Antibody substitutions against glutamyl-tRNA amidotransferase

The target is glutamyl-tRNA amidotransferase from candidate-phyla bacteria, possibly a single domain of it: MSLTQDIRKNMFEASKVGDTKCADILKMVLADIKNEEIVLGESLTDEQVLKVLRKQKKRVEDSIEGFTKMNREDLISKEKEQLKVLETYLPALMSEEDITKVIKKVIDESGASSMRDMGLVMGKSMKELGDMADGNTVRNIVQGLLS

The starting antibody Fv, numbered sequentially along each chain, is: VH: EVQLVESGGGLVQPGGSLRLSCAASGFTVSKNFMNWVRQAPGKGLEWVGEIENTLKGVTTHYAESVKGRFTISRDDSKNSLYLQMNSLKTEDTAVYYCARVQPQWDEDGGFYFDMDPWGQGTTVTVSS VL: DIVMTQTPLSLSVTPGQPASISCKSSQSLVQYKGRIDLNWVLQKPGQSPQRLIYEASKRYSGVPDRFSGSGSGTDFTLKISRVEAEDVGVYYCMQNKKLPTFGQGTKLEIK

Predicted complex (target, then binder):
């Protein structure tokens, strides 16, 4: 029903069958959800849970980058498996090509022409793209088109 | 040390022309937004215009009060900014400042413009 | 154009006492992610303007902590908790959500 409930259900199922890699990453997500609920004072919406999931994805991606720099291929395998688990809950991201098309449409419709319009274009673009685009990716594309 | 020094101010009659210069040291003019801001005697600050950095080509913006009369340019070999003022009016009498503007990202990914440094100013007097 | 309106235009303060300056914009200065495109600038007597506050409430490096900014939307305030002699000058709010515009300025004097 809620995304939190789905994650909790899947964590218990993973634990039951001994899938410790899946169970461990989902436990970490649930702990982060709980911490955010304490700060907020209420249950997280599915949108807020998606933000927690993206945070965990970034932590795992940073770990993969670090292990790659240390030539620790043995440690990367475990992190990649956890990354796949997180990705099952996240919407598929749009390609940079498709994101660029949306941003160009926003720029055209708003009359934006320079870095002075950065805030306007970012606001309209993020509203249209939602969770389908990473905020840093959108920022880099907008900056490239307006600078 | 980052510095801006304006020059070229003086007395000119209405309808005349004047060219102001702004010499930069400690940073590269062509890699930054550069602004002109003026202050009429006893009055507040008024933004005049800006030129964007070279990476995007030459893009300029002007306040409505000066559009069509003032032109901002730069000379990359001299690391200098210019303000060409034509068809001058008595209301153009002011101290003229140049200022560097850098687009910045804060630690939280927010975007802002950082206007610093400002030059010492050069005085333009438009009087018959 | 976004019109910036400051009150008061002039302020006399006994040293050590607080000061408060209001700035109102004709349009919301809120940007994406709740960012606020409001800056405060100080021009001391005989000097060029200098930066004080960005994003309505954030101090630039070297600005004393007795300066604080607050506000959102269209209503903003600069406060000085304890005015010192070196704080005299003219304070401007400035927006850069669009092409920059300044308030009229508030002259701060010591009485």

All structures and binding outcomes here are computed, not measured.

1. What does light-chain p.Tyr32Phe do? The tyrosine rests against the target's Met122 and Gly123. The variant comes out level in the prediction, so the starting antibody remains the working design. The phenylalanine cannot be placed reliably, which leaves the role of the missing hydroxyl open.

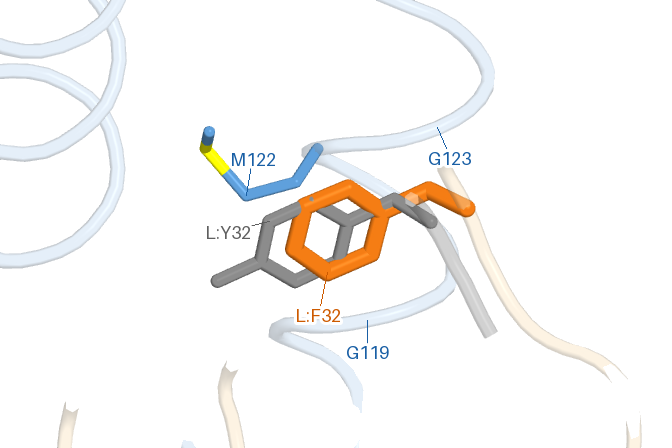
Light-chain p.Tyr32Phe near target Gly119, Met122 and Gly123, with the old side chain gray, the new one orange and target residues blue. Only one of the repeated predictions is pictured each time, with dashes for its possible hydrogen bonds; only those that persist from model to model count as bonds in the text.

2. How does heavy-chain p.Trp105Phe + light-chain p.Lys98Arg + light-chain p.Pro100Leu fare? The tryptophan lies against target Met118, Arg139 and Gln143, while the proline meets target Arg116 and the lysine grazes it. The prediction is about even, and the set is dropped. Phe105 keeps the tryptophan's partners and adds target Met115, but neither new light-chain residue holds a contact. Elsewhere, heavy-chain Thr54 and Leu55 reach target Ser114 and Ser113, while heavy-chain Phe111 and Phe113 lose contacts, so gains and losses may cancel.

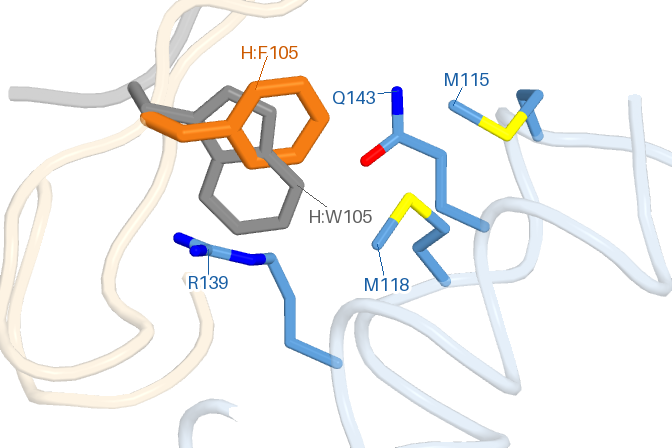
Heavy-chain p.Trp105Phe with target Met115, Met118, Arg139 and Gln143.

3. What follows from light-chain p.Asn96Leu? The asparagine only brushes target Arg116. This variant comes out far ahead in the prediction and becomes the working design. Leu96 hydrogen-bonds to Arg116 through its backbone, so the side chain may help indirectly, by settling the loop. Heavy-chain Thr54 and Leu55 also engage target Ser114 and Ser113, although the same contacts bring no net gain in round 2.

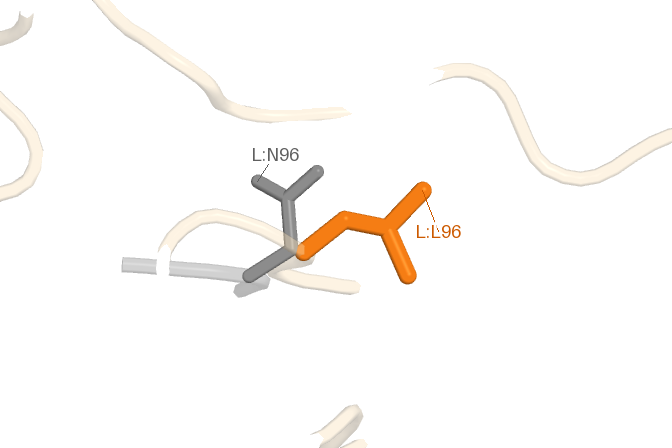
Light-chain p.Asn96Leu, with the old binder laid onto the new pose.

4. What about light-chain p.Lys97Leu, next door? The lysine makes glancing contact with target Arg116. In the prediction the substitution falls far behind, and it is discarded. Leucine touches Arg116 just as lightly, while heavy-chain Trp105 loses target Met122 and light-chain Tyr32 loses target Met126. Those losses suggest a shift in how the antibody sits.

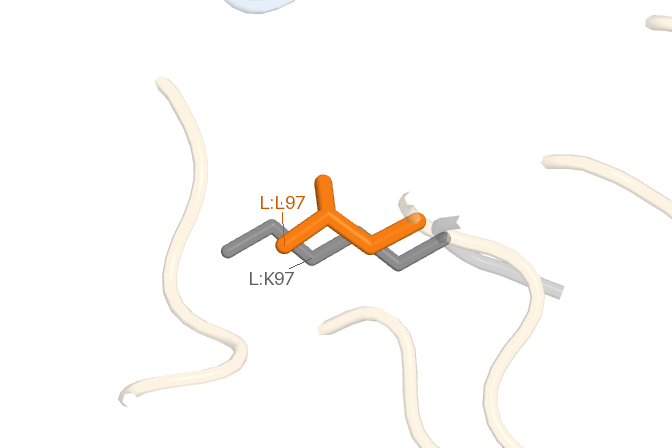
A close view of light-chain p.Lys97Leu.

5. How does heavy-chain p.Phe33Ile compare? The phenylalanine presses on target Met115 and Arg116. Isoleucine comes out ahead in the prediction and is carried forward. It keeps both partners, and heavy-chain Glu52 now sits against target Ser114 and Met115, hydrogen-bonding to the latter's backbone. A smaller hydrophobic side chain plausibly gives that glutamate room to approach.

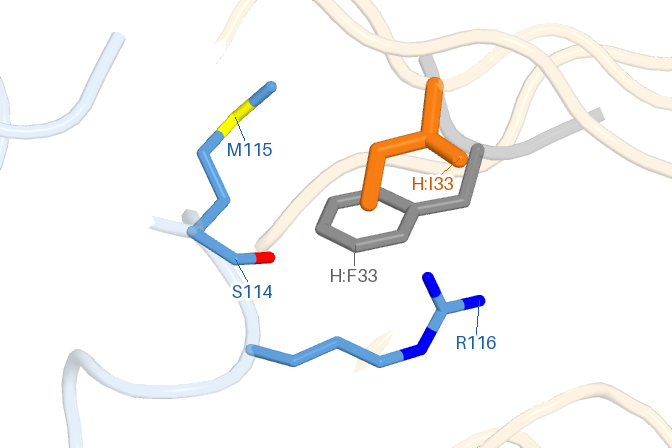
Heavy-chain p.Phe33Ile with target Ser114, Met115 and Arg116.

6. What happens with heavy-chain p.Lys31Tyr + heavy-chain p.Pro103Asp + light-chain p.Pro100Ser? Pro103 nestles against target Met115 and Met118; Lys31 skims Met115, and Pro100 skims target Arg116. The combination lands far behind in the prediction and is left out. Asp103 keeps Met118 and forms a salt bridge with target Arg139, but loses Met115. Tyr31 has no lasting contact, Ser100 stays marginal, and heavy-chain Trp105 and light-chain Lys98 lose hydrogen bonds to the target. Removing the prolines may loosen their loops, though no substitution can be blamed alone.

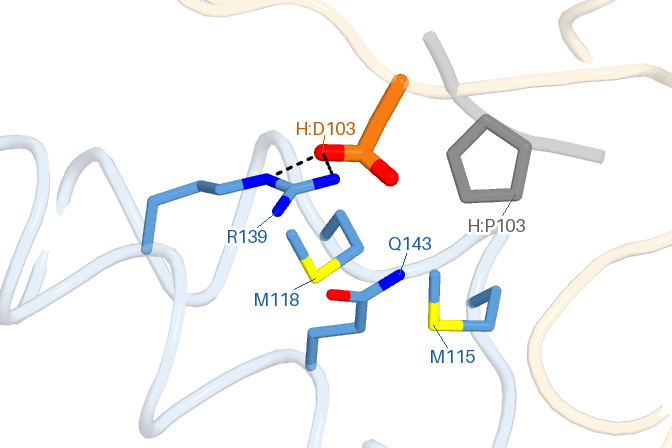
Heavy-chain p.Pro103Asp with target Met115, Met118, Arg139 and Gln143.

7. Where does light-chain p.Lys97Glu lead? The lysine sits at the fringe of target Arg116. Glutamate comes out behind in the prediction, so lysine stays. The new residue only grazes target Arg116 and Gly119, and heavy-chain Thr54, Leu55 and Pro103 lose contacts. Since leucine also trails here, the lysine may help position the antibody, but its own contacts do not explain the preference.

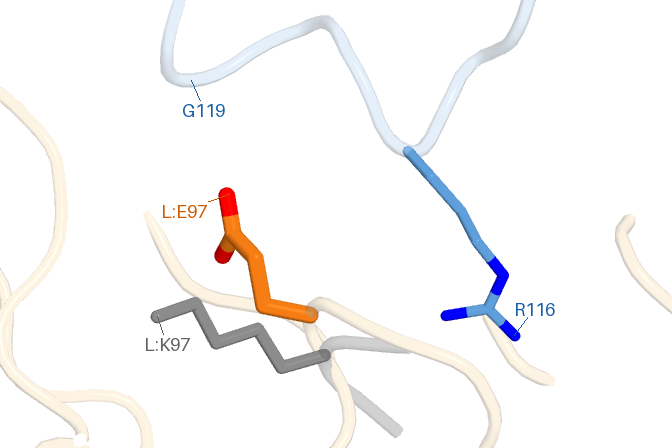
Light-chain p.Lys97Glu with target Arg116 and Gly119.

8. What comes of heavy-chain p.Leu55Tyr + heavy-chain p.Phe113His + light-chain p.Tyr32Arg? Leu55 shares a backbone hydrogen bond with target Ser113 and touches target Leu146. Phe113 leans on target Met115 and Arg116, and Tyr32 covers target Gly119, Met122 and Gly123. The prediction puts this set far behind, and it is not kept. No dependable pose emerges, so contacts cannot explain the result. More polar side chains may suit these largely nonpolar patches poorly.

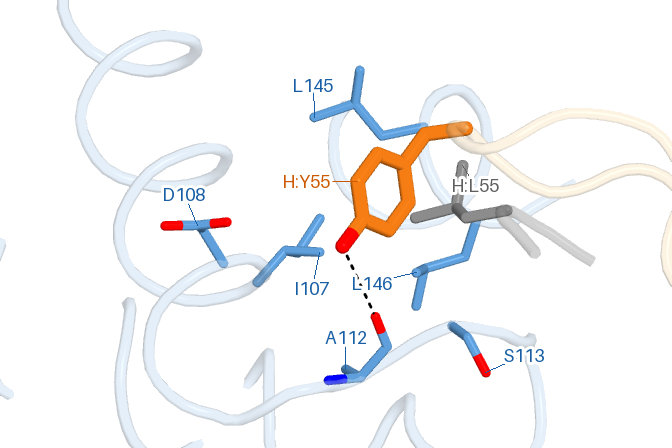
Heavy-chain p.Leu55Tyr with target residues including Ile107, Ser113 and Leu146.

9. What is the effect of heavy-chain p.Asn53Asp? The asparagine just reaches target Leu146. The variant is neither ahead nor behind in the prediction, and the working design stands. Aspartate finds no stable partner, suggesting that the position is too peripheral for the added charge to matter much.

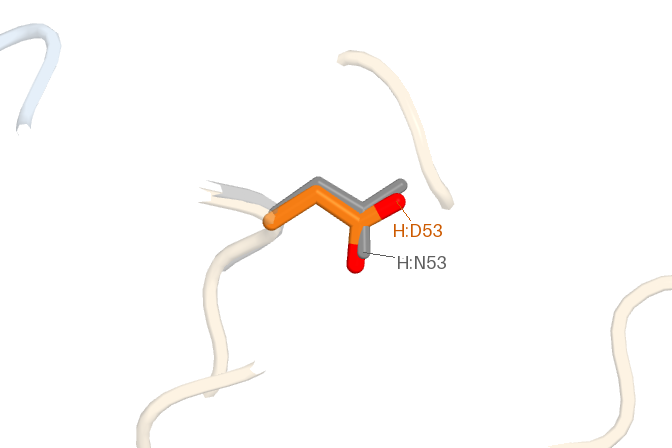
A close view of heavy-chain p.Asn53Asp.

10. How does heavy-chain p.Glu50Tyr play out? The glutamate forms a salt bridge with target Arg116. Tyrosine finishes far behind in the prediction and is rejected. It hardly meets Arg116, and heavy-chain Glu52 loses its close fit against target Ser114 and Met115. The likely cost is the lost charge pairing, perhaps compounded by the ring's bulk.

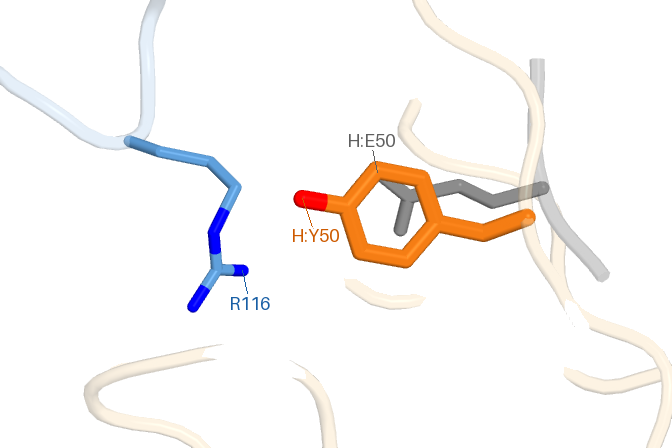
Heavy-chain p.Glu50Tyr with target Arg116.

11. What does heavy-chain p.Asp106Ser + heavy-chain p.Phe111Leu + light-chain p.Arg35Ser do? Phe111 lies against target Met118 and Gly119, while the other two have no persistent target contact. Together they come out ahead in the prediction and join the working design. Leu111 retains only Met118, and neither serine engages the target. The contacts do not explain the gain, and the credit belongs to the set as a whole.

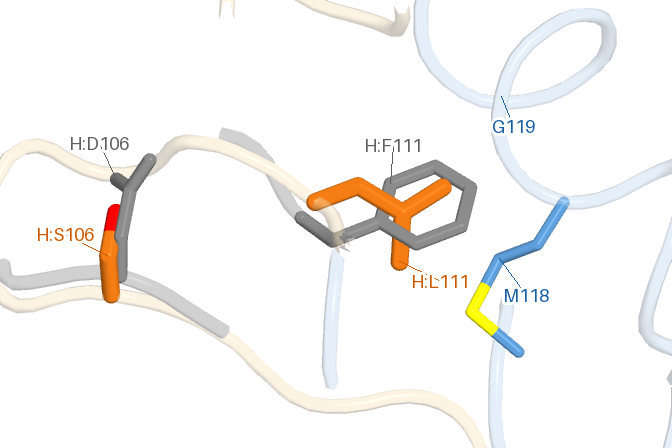
Heavy-chain p.Phe111Leu + p.Asp106Ser with target Met118 and Gly119.

12. How does heavy-chain p.Trp105Phe fare alone? The tryptophan now contacts target Met118, Met122 and Arg139 and hydrogen-bonds to target Gln143. The two versions run about level in the prediction, and tryptophan stays. Phenylalanine touches the same residues without the hydrogen bond, suggesting that aromatic packing matters more here than that bond.

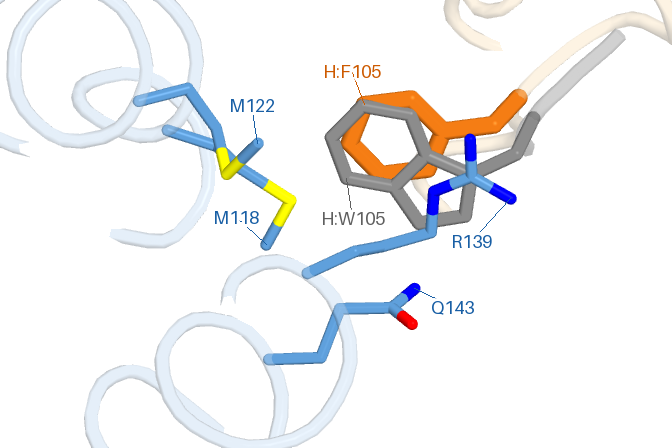
Heavy-chain p.Trp105Phe with target Met118, Met122, Arg139 and Gln143.

13. What about heavy-chain p.Gly109Asp? The glycine lightly touches target Arg139. The variant drops far behind in the prediction and is set aside. Aspartate makes no lasting contact, even with that oppositely charged arginine. Heavy-chain Trp105 loses target Met118 and its hydrogen bond to target Gln143, and picks up target Gly135. Glycine may permit a loop shape that aspartate disturbs.

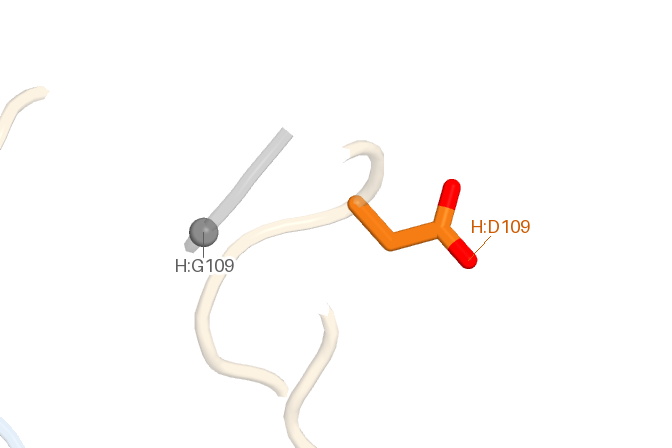
Heavy-chain p.Gly109Asp, with the old binder laid onto the new pose.

14. What follows from heavy-chain p.Glu52Trp? The glutamate fits against target Ser114 and Met115, hydrogen-bonding to the serine and to the methionine's backbone. Tryptophan comes out behind in the prediction and is not adopted. It keeps the Ser114 interactions but loses Met115, and heavy-chain Leu55, Lys56 and Phe113 also give up contacts. The large ring probably crowds this corner.

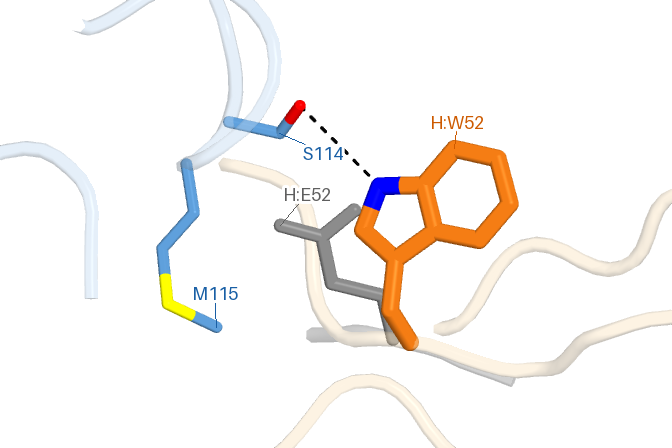
Heavy-chain p.Glu52Trp with target Ser114 and Met115.

15. How does heavy-chain p.Asn32Val + p.Glu50Asp + p.Lys56Gln compare? Asn32 brushes target Met115, Glu50 pairs with target Arg116, and Lys56 rests on target Ser113. The prediction shows little difference, leaving the working design unchanged. Val32 and Gln56 touch their partners only faintly, while Asp50 preserves the salt bridge. Read alongside round 10, this suggests that charge matters more than exact length at position 50.

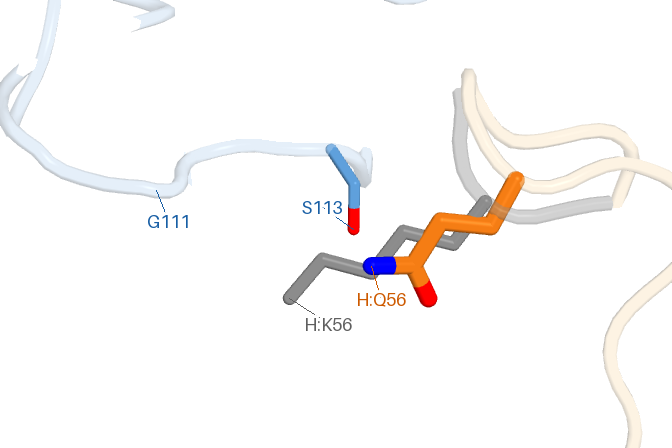
Heavy-chain p.Lys56Gln with target Gly111 and Ser113.

The best design overall is the one from round 11, far ahead of the start in the prediction and with a confidently modelled interface. It carries heavy-chain p.Phe33Ile + p.Asp106Ser + p.Phe111Leu and light-chain p.Arg35Ser + p.Asn96Leu.

Its sequence is: VH: EVQLVESGGGLVQPGGSLRLSCAASGFTVSKNIMNWVRQAPGKGLEWVGEIENTLKGVTTHYAESVKGRFTISRDDSKNSLYLQMNSLKTEDTAVYYCARVQPQWSEDGGLYFDMDPWGQGTTVTVSS VL: DIVMTQTPLSLSVTPGQPASISCKSSQSLVQYKGSIDLNWVLQKPGQSPQRLIYEASKRYSGVPDRFSGSGSGTDFTLKISRVEAEDVGVYYCMQLKKLPTFGQGTKLEIK

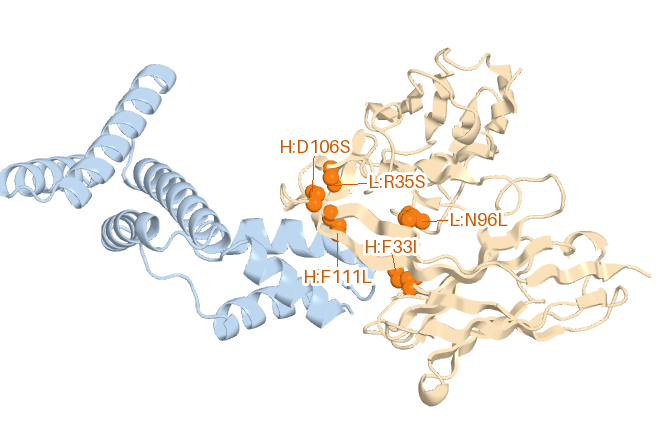
The whole final complex, with the target pale blue, the binder pale orange and side chains that differ from the start as orange spheres.

The predictions favor a binder that surrounds target Arg116 and covers the nearby methionines. For the arginine, they favor an acidic side chain at heavy-chain 50, supported by backbone hydrogen bonds from light-chain Leu96 and Lys98. Against target Met115, Met118 and Met122, they favor hydrophobic surface: a compact isoleucine at heavy-chain 33 and an aromatic ring at heavy-chain 105, alongside heavy-chain Pro103, Leu111 and Phe113 and an aromatic at light-chain 32. Heavy-chain Glu52, Thr54, Leu55 and Lys56 meet the target's loop at Ser113 and Ser114.

The predictions disfavor bulky rings in place of the heavy-chain glutamates at 50 and 52, and, less certainly, grouped substitutions that make the hydrophobic contacts more polar. They also favor keeping light-chain Lys97 and heavy-chain Gly109, little as these touch the target. An acid at either position comes out behind, even with a target arginine close by.